Substitution notes: a 70-residue minibinder against RimM

Target, ribosome maturation factor RimM from Myxococcia (possibly one domain of it): MSRIDPARWIPVGVLGRPKGLQGAIWLRPFNDDIEALRVGLTVRLKREGLGEKTLSIATLSQDGKGITVTFTGERTREAVEPLVLAEVSVRRGDFAPLGEGEFYHSDMPGAAVLGASGETLGEVVEVLAYPSIDALVVRTPKGDREVPMTESNLVSIDAEAGVVVLADGALDDEG

Binder, starting design: MKKEKLIKKLMKFYSKASEKVRRELYKEFKEFTIEQLKKLLKSSKQYKKNKKPGDRRSRREGYLDRILKR

Backbone model:
């Protein structure tokens, strides 16, 4: 049974300034290697003061300066000006397929954390992405603990079931 | 550049990490060659942390484990 809700909106970036007069607008992704955007995709745009809107991507362009998009039916600078700084979300079900052994960071909060013998240790709060390593933040009765995501600390991750199994000693302060 | 100096430079990117993360990374970095450490330093300088993950994904096997091929 999968806990992943394909209809859930996942924030993936923020709209910037308009580019030109034909409705193009810059998009700044949270993930520099974003793969979730494509022509035809429906996105949610949300901004304080303007509520939220769902629009479909009409064109998408990426170069060394960044990503620009246009939206179906929004073909002028005036049409997109109100969208500046809107948060862009994509439905989880529209994310690119995962390869073997992969997981999206956004799927991990709330996953149960078990010990090697099956005992409940806590719950995942988030994944911290450091430059050369990811770490799980695990909420335990003694407080939140960071667990480096290494072979020595992890037995398994099943994001669909919402279960992480840790090796013995992974939550020990002495490492 | 000496290996310990490279490791000290790398550890600066983890100043806000927990002691457990810092300690385990230090042990891992000691297992790398100077060339591997230089590669890690270059990629760490280019890294941009974001508060939200977007569609960021990772493999269950960590990056350091793959480099060491353990």
């Amino acid at each position: 049974m999968s806990r992943i809700d394909p209809a859930r909106w996942i924030p993936v970036g923020v709209l910037g300034r308009p580019k030109g007069l034909q409705g193009a607008i810059w998009l700044r992704p949270f993930n520099d290697d974003i793969e979730a955007l494509r022509v035809g995709l429906t996105v949610r745009l949300k901004r304080e003061g303007l509520g939220e809107k769902t629009l479909s991507i009409a064109t998408l362009s990426q170069d060394g300066k960044g990503i620009t998009v246009t939206f179906t039916g929004e073909r002028t600078r005036e049409a997109v000006e109100p969208l500046v700084l809107a948060e862009v979300s994509v439905r989880r079900g529209d994310f690119a397929p995962l390869g073997e052994g992969e997981f999206y960071h956004s799927d991990m909060p709330g996953a149960a954390v078990l010990g090697a013998s099956g005992e409940t240790l806590g719950e995942v709060v988030e994944v911290l992405a450091y430059p050369s390593i990811d770490a799980l933040v695990v909420r335990t009765p003694k407080g939140d603990r960071e667990v480096p995501m290494t072979e020595s600390n992890l037995v398994s991750i099943d994001a669909e079931a919402g279960v992480v199994v840790l090796a013995d000693g992974a939550l020990d302060d002495e490492g | 550049m000496k290996k310990e100096k490279l490791i000290k430079k790398l550890m600066k990117f983890y100043s806000k990490a927990s002691e457990k993360v810092r300690r385990e990374l230090y042990k891992e970095f000691k297992e790398f060659t100077i060339e591997q450490l230089k590669k890690l330093l270059k990629s760490s300088k280019q890294y941009k942390k974001n508060k939200k993950p977007g569609d960021r994904r990772s493999r269950r096997e960590g990056y350091l484990d793959r480099i060491l091929k353990r």

RimM helps bacteria mature the small ribosomal subunit. Everything below, the structures and the binding outcomes alike, comes from computation; nothing here has been measured.

The target site has two parts. One is a fairly greasy patch, with Tyr130, Pro131, Ser132 and Ile133 beside Pro148. The other is a groove lined by Phe30, Glu35, Leu98, Glu102, Phe103 and Tyr104. Acidic residues are scattered through both. In the starting model, the binder's helices cover the patch, while its long loop, roughly residues 50 to 60, lies in the groove and brings several arginines. This design is the first baseline.

Trial 1 makes p.Tyr47Leu/p.Leu64Ala. Loop residue Tyr47 packs on the target's Tyr130 and Pro131 and hydrogen-bonds to the backbone of Ala129; Leu64, in the last helix, packs on Ser132. For binding to the target, the pair is predicted to be inconsequential, and the baseline stays. Leu47 now only grazes Ala129 and Ala64 has no steady contact. Binder Leu40 gains packing on Pro131, which may offset part of the loss.

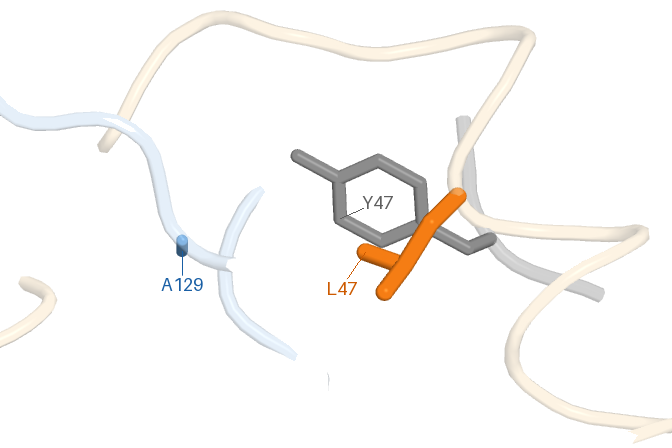
Close-up of p.Tyr47Leu near the target's Ala129 (blue), old side chain gray and new one orange, with the old binder laid onto the new pose. Only one of the repeated predictions is pictured each time, with dashes for its possible hydrogen bonds; the discussion ignores those that don't recur across predictions.

Trial 2 makes p.Arg57Glu/p.Asp65Glu. In the groove, Arg57 forms salt bridges with the target's Glu35 and Glu102 and packs on Leu98 and Tyr104. Asp65, in the last helix, sits close to Glu151, a like charge, while bonding to its backbone. Bearing these substitutions, the binder is predicted to bind the target less strongly; the baseline stays. The model gives no trustworthy pose, so new contacts cannot be read. A likely reason is that Glu57 puts a negative charge where the target is already acidic.

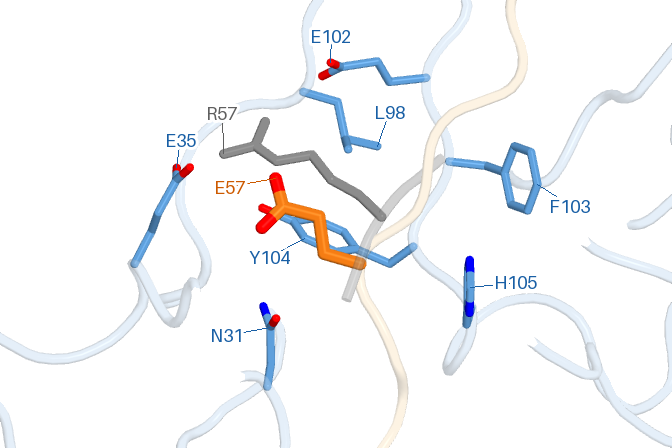
Close-up of p.Arg57Glu with target residues Asn31, Glu35, Leu98, Glu102, Phe103, Tyr104 and His105, the variant laid onto the earlier design's pose.

Trial 3 makes p.Tyr47Phe/p.Asp65Gln, at two positions already described: Tyr47 against Ala129, Tyr130 and Pro131, and Asp65 beside Glu151. The variant is predicted to behave as an improved binder and becomes the baseline. Phe47 gives up the hydrogen bond but packs on all three of its target neighbors; Gln65 makes no steady contact. Relief of the charge repulsion at Glu151 may contribute, though the two changes are not separated.

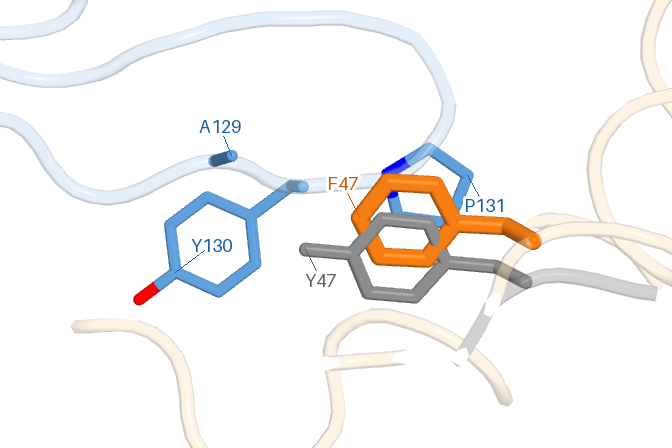
Close-up of p.Tyr47Phe with target residues Ala129, Tyr130 and Pro131.

Trial 4 makes p.Asn50Trp/p.Glu61Asn, both in the loop. Asn50 packs on the target's Phe30 and hydrogen-bonds to its backbone; Glu61 has no steady contact. For binding to the target, the pair is predicted to be harmful, and the baseline stays. Trp50 still packs on Phe30 but without the hydrogen bond, whose loss is the likeliest cause. Asn61 does gain packing on Glu151.

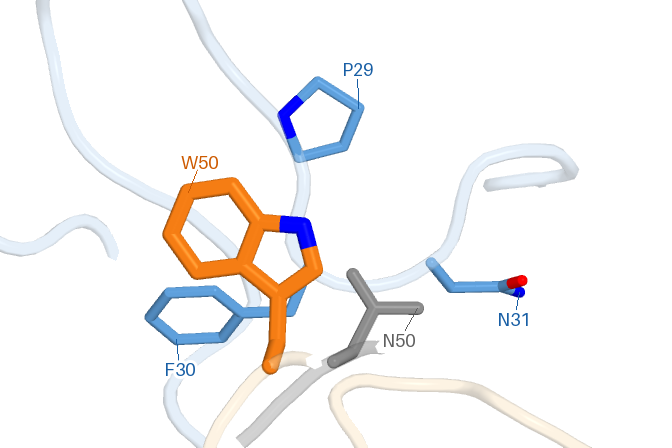
Close-up of p.Asn50Trp with target residues Pro29, Phe30 and Asn31.

Trial 5 makes p.Phe13Leu/p.Tyr14Asn in the first helix. Phe13 packs on the target's Pro131; Tyr14 packs on Tyr130 and Pro131 and hydrogen-bonds to Ser132, side chain and backbone. Bearing both substitutions, the binder is predicted to bind the target more strongly, and it becomes the baseline. Leu13 makes only slight contact with Pro131, while Asn14 keeps both bonds to Ser132. Perhaps a small polar side chain serves Ser132 as well as a bulky one does.

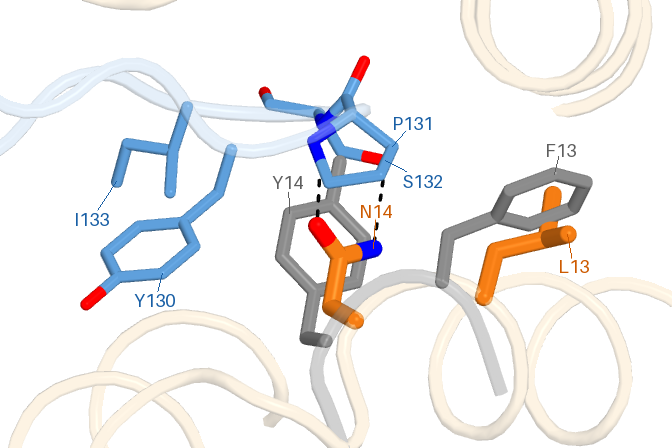
Close-up of p.Phe13Leu/p.Tyr14Asn with target residues Tyr130, Pro131, Ser132 and Ile133.

Trial 6 makes p.Lys20Arg/p.Phe29Tyr in the second helix. Lys20 packs on the target's Pro148 and hydrogen-bonds to the backbones of Ala170 and Asp172; Phe29 packs on Ser132. The variant is predicted to behave as a badly compromised binder, and the baseline stays. Arg20 reaches the backbones of Glu146 and Ala170 and the side chain of Asn153 but loses Asp172. Tyr29 trades its packing for a hydrogen bond to Ser132. The listed contacts do not account for so large a drop.

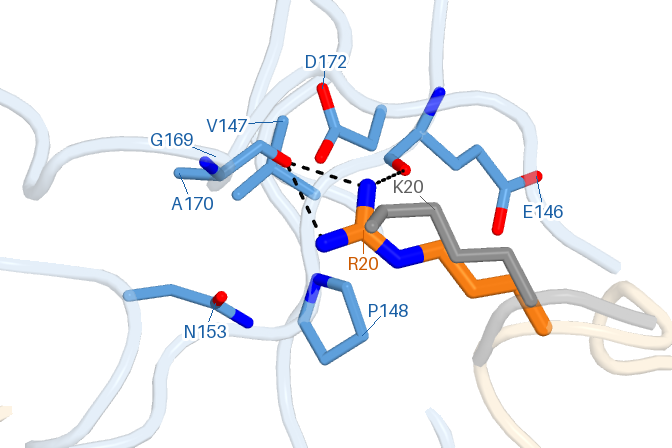
Close-up of p.Lys20Arg with target residues Glu146, Val147, Pro148, Asn153, Gly169, Ala170 and Asp172.

Trial 7 makes p.Ser44Val/p.Arg66Trp. Ser44, in the third helix, packs on the target's Pro131 and hydrogen-bonds to its backbone and to Ser132. Arg66, in the last helix, forms a salt bridge with Asp134, bonds to the backbone of Tyr130 and packs on Ile133. For binding to the target, the pair is predicted to be very harmful; the baseline stays. Val44 only packs, and Trp66 finds no steady contact. Losing the charge pairing with Asp134 is a plausible reason.

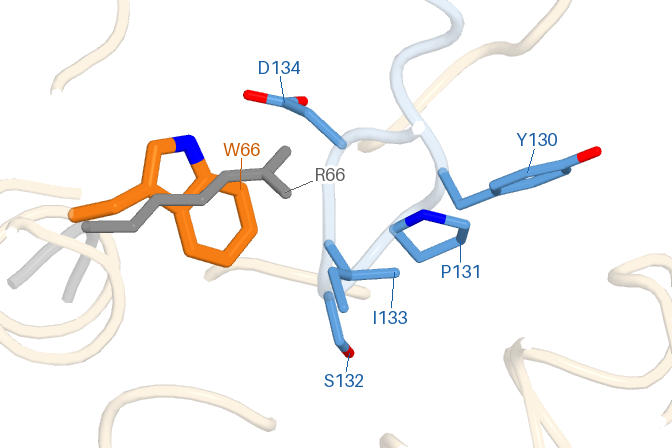
Close-up of p.Arg66Trp with target residues Tyr130, Pro131, Ser132, Ile133 and Asp134.

Trial 8 makes p.Lys20Asn/p.Ser44His, again at Lys20 (Pro148, Ala170, Asp172) and Ser44 (Pro131, Ser132). Bearing both, the binder is predicted to bind the target less strongly, and the baseline stays. Asn20 bonds only to the backbone of Glu146, and His44 packs on Pro131 without hydrogen bonds. Asn is shorter than Lys, which may be why it misses the more distant partners.

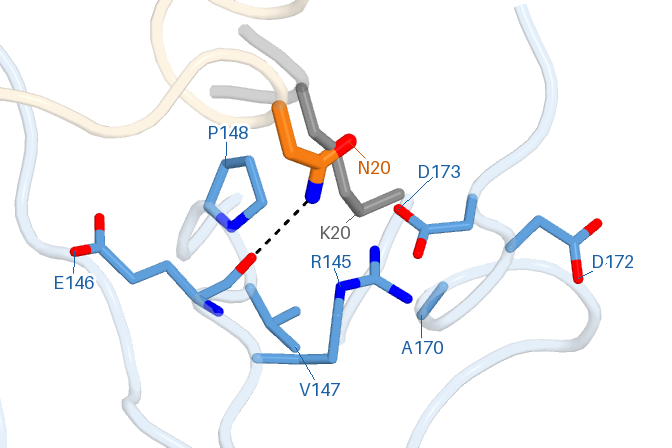
Close-up of p.Lys20Asn with target residues Arg145, Glu146, Val147, Pro148, Ala170, Asp172 and Asp173.

Trial 9 makes p.Leu13Val/p.Tyr63Ile. Leu13 lightly touches the target's Pro131; Tyr63, in the last helix, packs on Ile133. The variant is predicted to behave as an improved binder and becomes the baseline. Val13 packs more firmly on Pro131, and Ile63 stays on Ile133, where an aliphatic side chain plausibly suits an aliphatic neighbor. Lys20 also gains a bond to the backbone of Glu146.

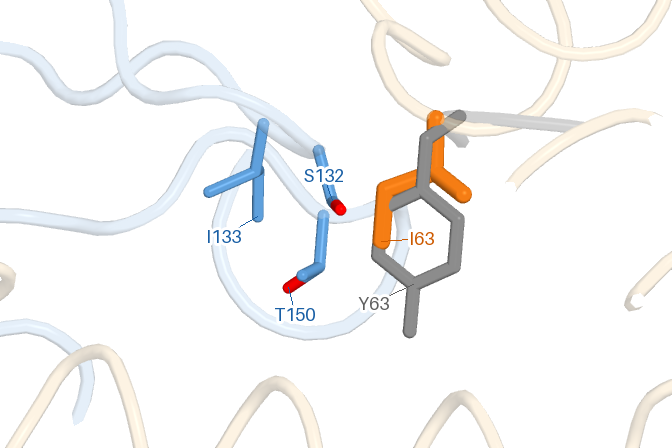
Close-up of p.Tyr63Ile with target residues Ser132, Ile133 and Thr150.

Trial 10 makes p.Leu40Lys/p.Pro53Val. Leu40, in the third helix, packs on the target's Ser132; Pro53, in the loop, packs on His105 and Ser106. For binding to the target, the pair is predicted to be harmful, and the baseline stays. Lys40 holds Ser132 and adds a backbone hydrogen bond, but Val53 has no steady contact. The whole pose shifts and Asn50 lets go of Phe30, so the damage may lie in the loop.

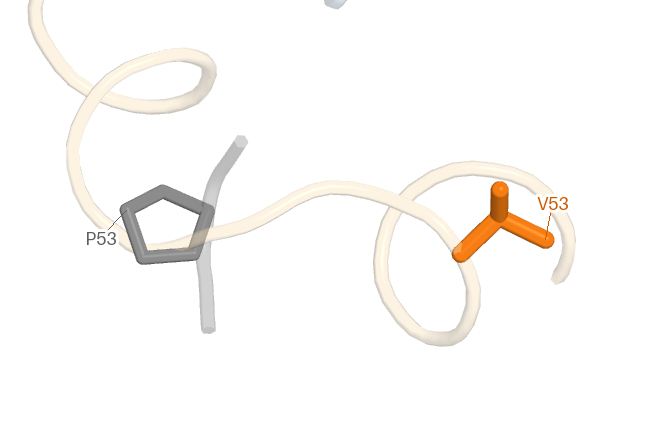
Close-up of p.Pro53Val, the old binder laid onto the new pose, with no target residue close enough to be drawn.

Trial 11 makes p.Val13Phe/p.Glu24Tyr. Val13 packs on the target's Pro131; Glu24, in the second helix, packs on Pro148 and hydrogen-bonds to Asn153. Bearing both, the binder is predicted to bind the target less strongly, and the baseline stays. Phe13 still packs on Pro131, and Tyr24 spreads over Ile133, Pro148 and Thr150 but drops Asn153. That lost polar contact may matter more than the added packing.

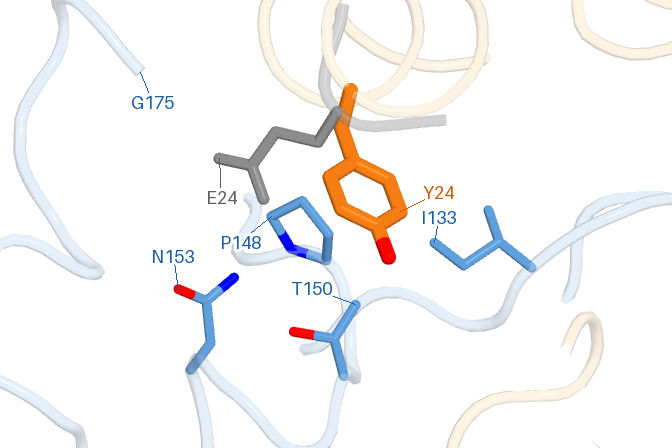
Close-up of p.Glu24Tyr with target residues Ile133, Pro148, Thr150, Asn153 and Gly175.

Trial 12 makes p.Lys16Arg/p.Phe29Tyr. Lys16 lightly touches the target's Tyr130, and Phe29 packs on Ser132. The variant is predicted to behave as a severely compromised binder; the baseline stays. Arg16 touches Tyr130 just as lightly, and Tyr29 again swaps packing for a hydrogen bond to Ser132. The hydroxyl on Tyr29 is a suspect, since it is common to this trial and trial 6, but neither tests it alone.

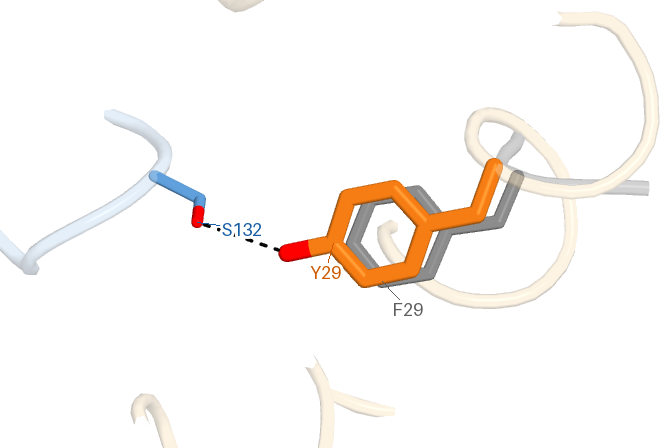
Close-up of p.Phe29Tyr with the target's Ser132.

Trial 13 makes p.Ser44Asn/p.Phe47Leu. Ser44 holds the target's Pro131 and Ser132, and Phe47 packs on Ala129, Tyr130 and Pro131. For binding to the target, the pair is predicted to be very harmful, and the baseline stays. Asn44 keeps Ser132 but loses the bond to Pro131's backbone; Leu47 keeps only Pro131. The loss of aromatic surface at 47 is a reasonable explanation for part of this.

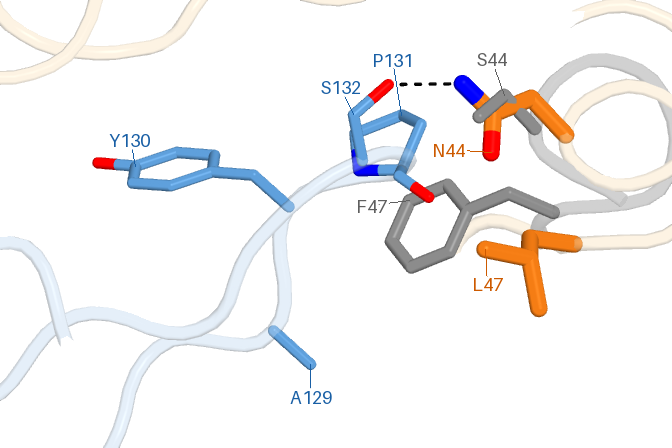
Close-up of p.Ser44Asn/p.Phe47Leu with target residues Ala129, Tyr130, Pro131 and Ser132.

Trial 14 makes p.Phe47Glu/p.Asn50Val, where Phe47 covers Ala129, Tyr130 and Pro131 and Asn50 holds Phe30. Bearing both, the binder is predicted to bind the target far less strongly; the baseline stays. Glu47 touches only Pro131, and Val50 merely brushes Phe30. A charged side chain probably fits poorly on this greasy patch.

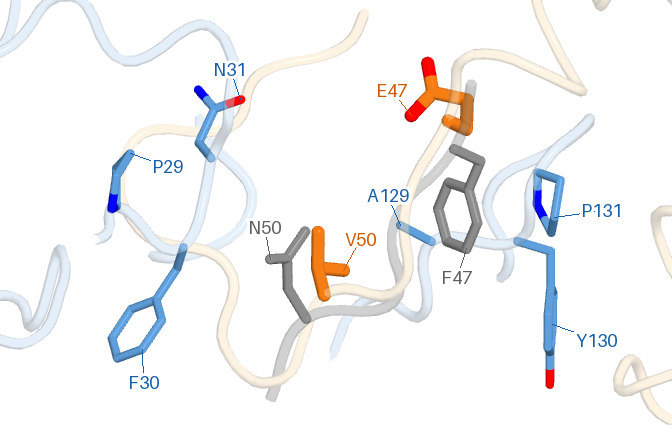
Close-up of p.Phe47Glu/p.Asn50Val with target residues Pro29, Phe30, Asn31, Ala129, Tyr130 and Pro131.

Trial 15 makes p.Ala17Val/p.Glu28Met. Ala17 packs on the target's Tyr130, and Glu28, in the second helix, packs on Thr150. The variant is predicted to behave as a compromised binder, and the baseline stays. Val17 and Met28 keep those same contacts. Losses appear elsewhere, including Lys20 to Glu146 and Val21 to Tyr130, but the contacts do not show why.

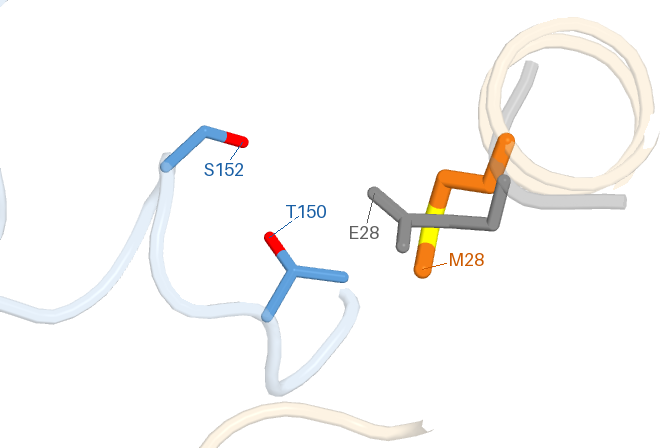
Close-up of p.Glu28Met with target residues Thr150 and Ser152.

Trial 16 makes p.Lys48Val/p.Arg66Thr. Lys48, in the loop, packs on the target's Asp32; Arg66 pairs with Asp134 and bonds to the backbones of Tyr130 and Pro131. For binding to the target, the pair is predicted to be harmful, and the baseline stays. Val48 moves to Pro131, Thr66 has no steady contact, and the pose shifts, with Asn50 leaving Phe30. Thr carries no charge to pair with Asp134, a likely part of the problem.

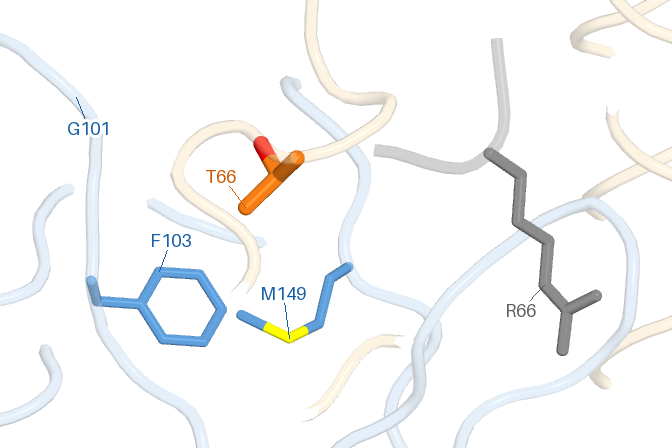
Close-up of p.Arg66Thr with target residues Gly101, Phe103 and Met149, the old binder laid onto the new pose.

Trial 17 makes p.Glu24Asp/p.Arg57Phe. Glu24 packs on the target's Pro148 and bonds to Asn153; Arg57 pairs with Glu35 and Glu102 and packs on Leu98 and Tyr104. Bearing both, the binder is predicted to bind the target less strongly, and the baseline stays. Asp24 keeps its contacts. Phe57 still packs in the groove but cannot form salt bridges, the likelier cause, even though Arg59 picks up Glu102.

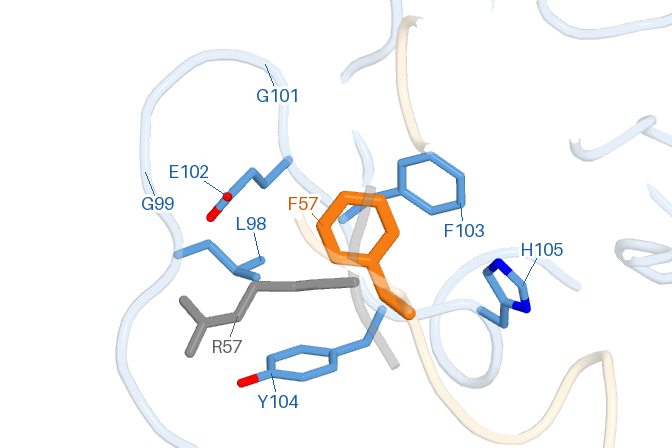
Close-up of p.Arg57Phe with target residues Leu98, Gly99, Gly101, Glu102, Phe103, Tyr104 and His105.

The overall best is therefore the trial 9 design, predicted to be far better than the start. It carries p.Phe13Val/p.Tyr14Asn/p.Tyr47Phe/p.Tyr63Ile/p.Asp65Gln.

Binder, best design: MKKEKLIKKLMKVNSKASEKVRRELYKEFKEFTIEQLKKLLKSSKQFKKNKKPGDRRSRREGILQRILKR

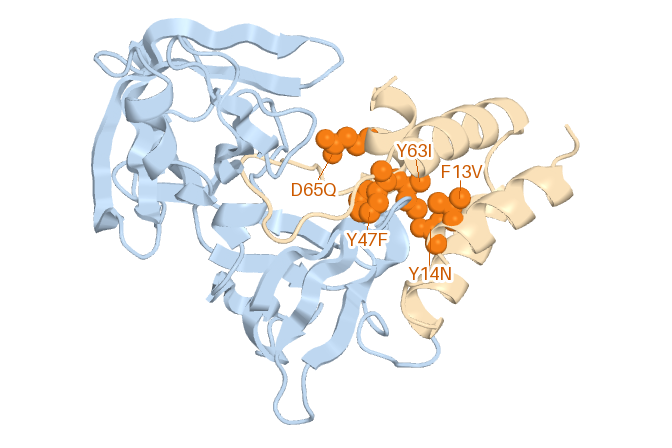
The whole final complex, target pale blue and binder pale orange, with the side chains that differ from the start as orange spheres.

What this target wants from a binder, as far as the predictions go, is a greasy but well-shaped cover for the Tyr130 to Ile133 patch and positive charge for its acidic residues. On the patch, they favor Phe at 47, small or aliphatic side chains at 13 and 63, Asn at 14, and Ser at 44, where Val, His and Asn all came with losses. Phe29 is best left without a hydroxyl. Arg66 should stay to meet Asp134, and Lys20 to reach the backbones around Pro148; Glu24 also looks worth keeping for Asn153. In the groove, the predictions favor Arg57 between Glu35 and Glu102, Asn50 on Phe30 and Pro53 by His105. Things to avoid are negative charge at 47 or 57, an acidic residue at 65 near Glu151, and the loss of polar contacts in exchange for bulk. Because every trial changed two positions at once, these lessons are strongest where different partners gave the same answer, as at 20, 29, 44, 50, 57 and 66, and weaker elsewhere.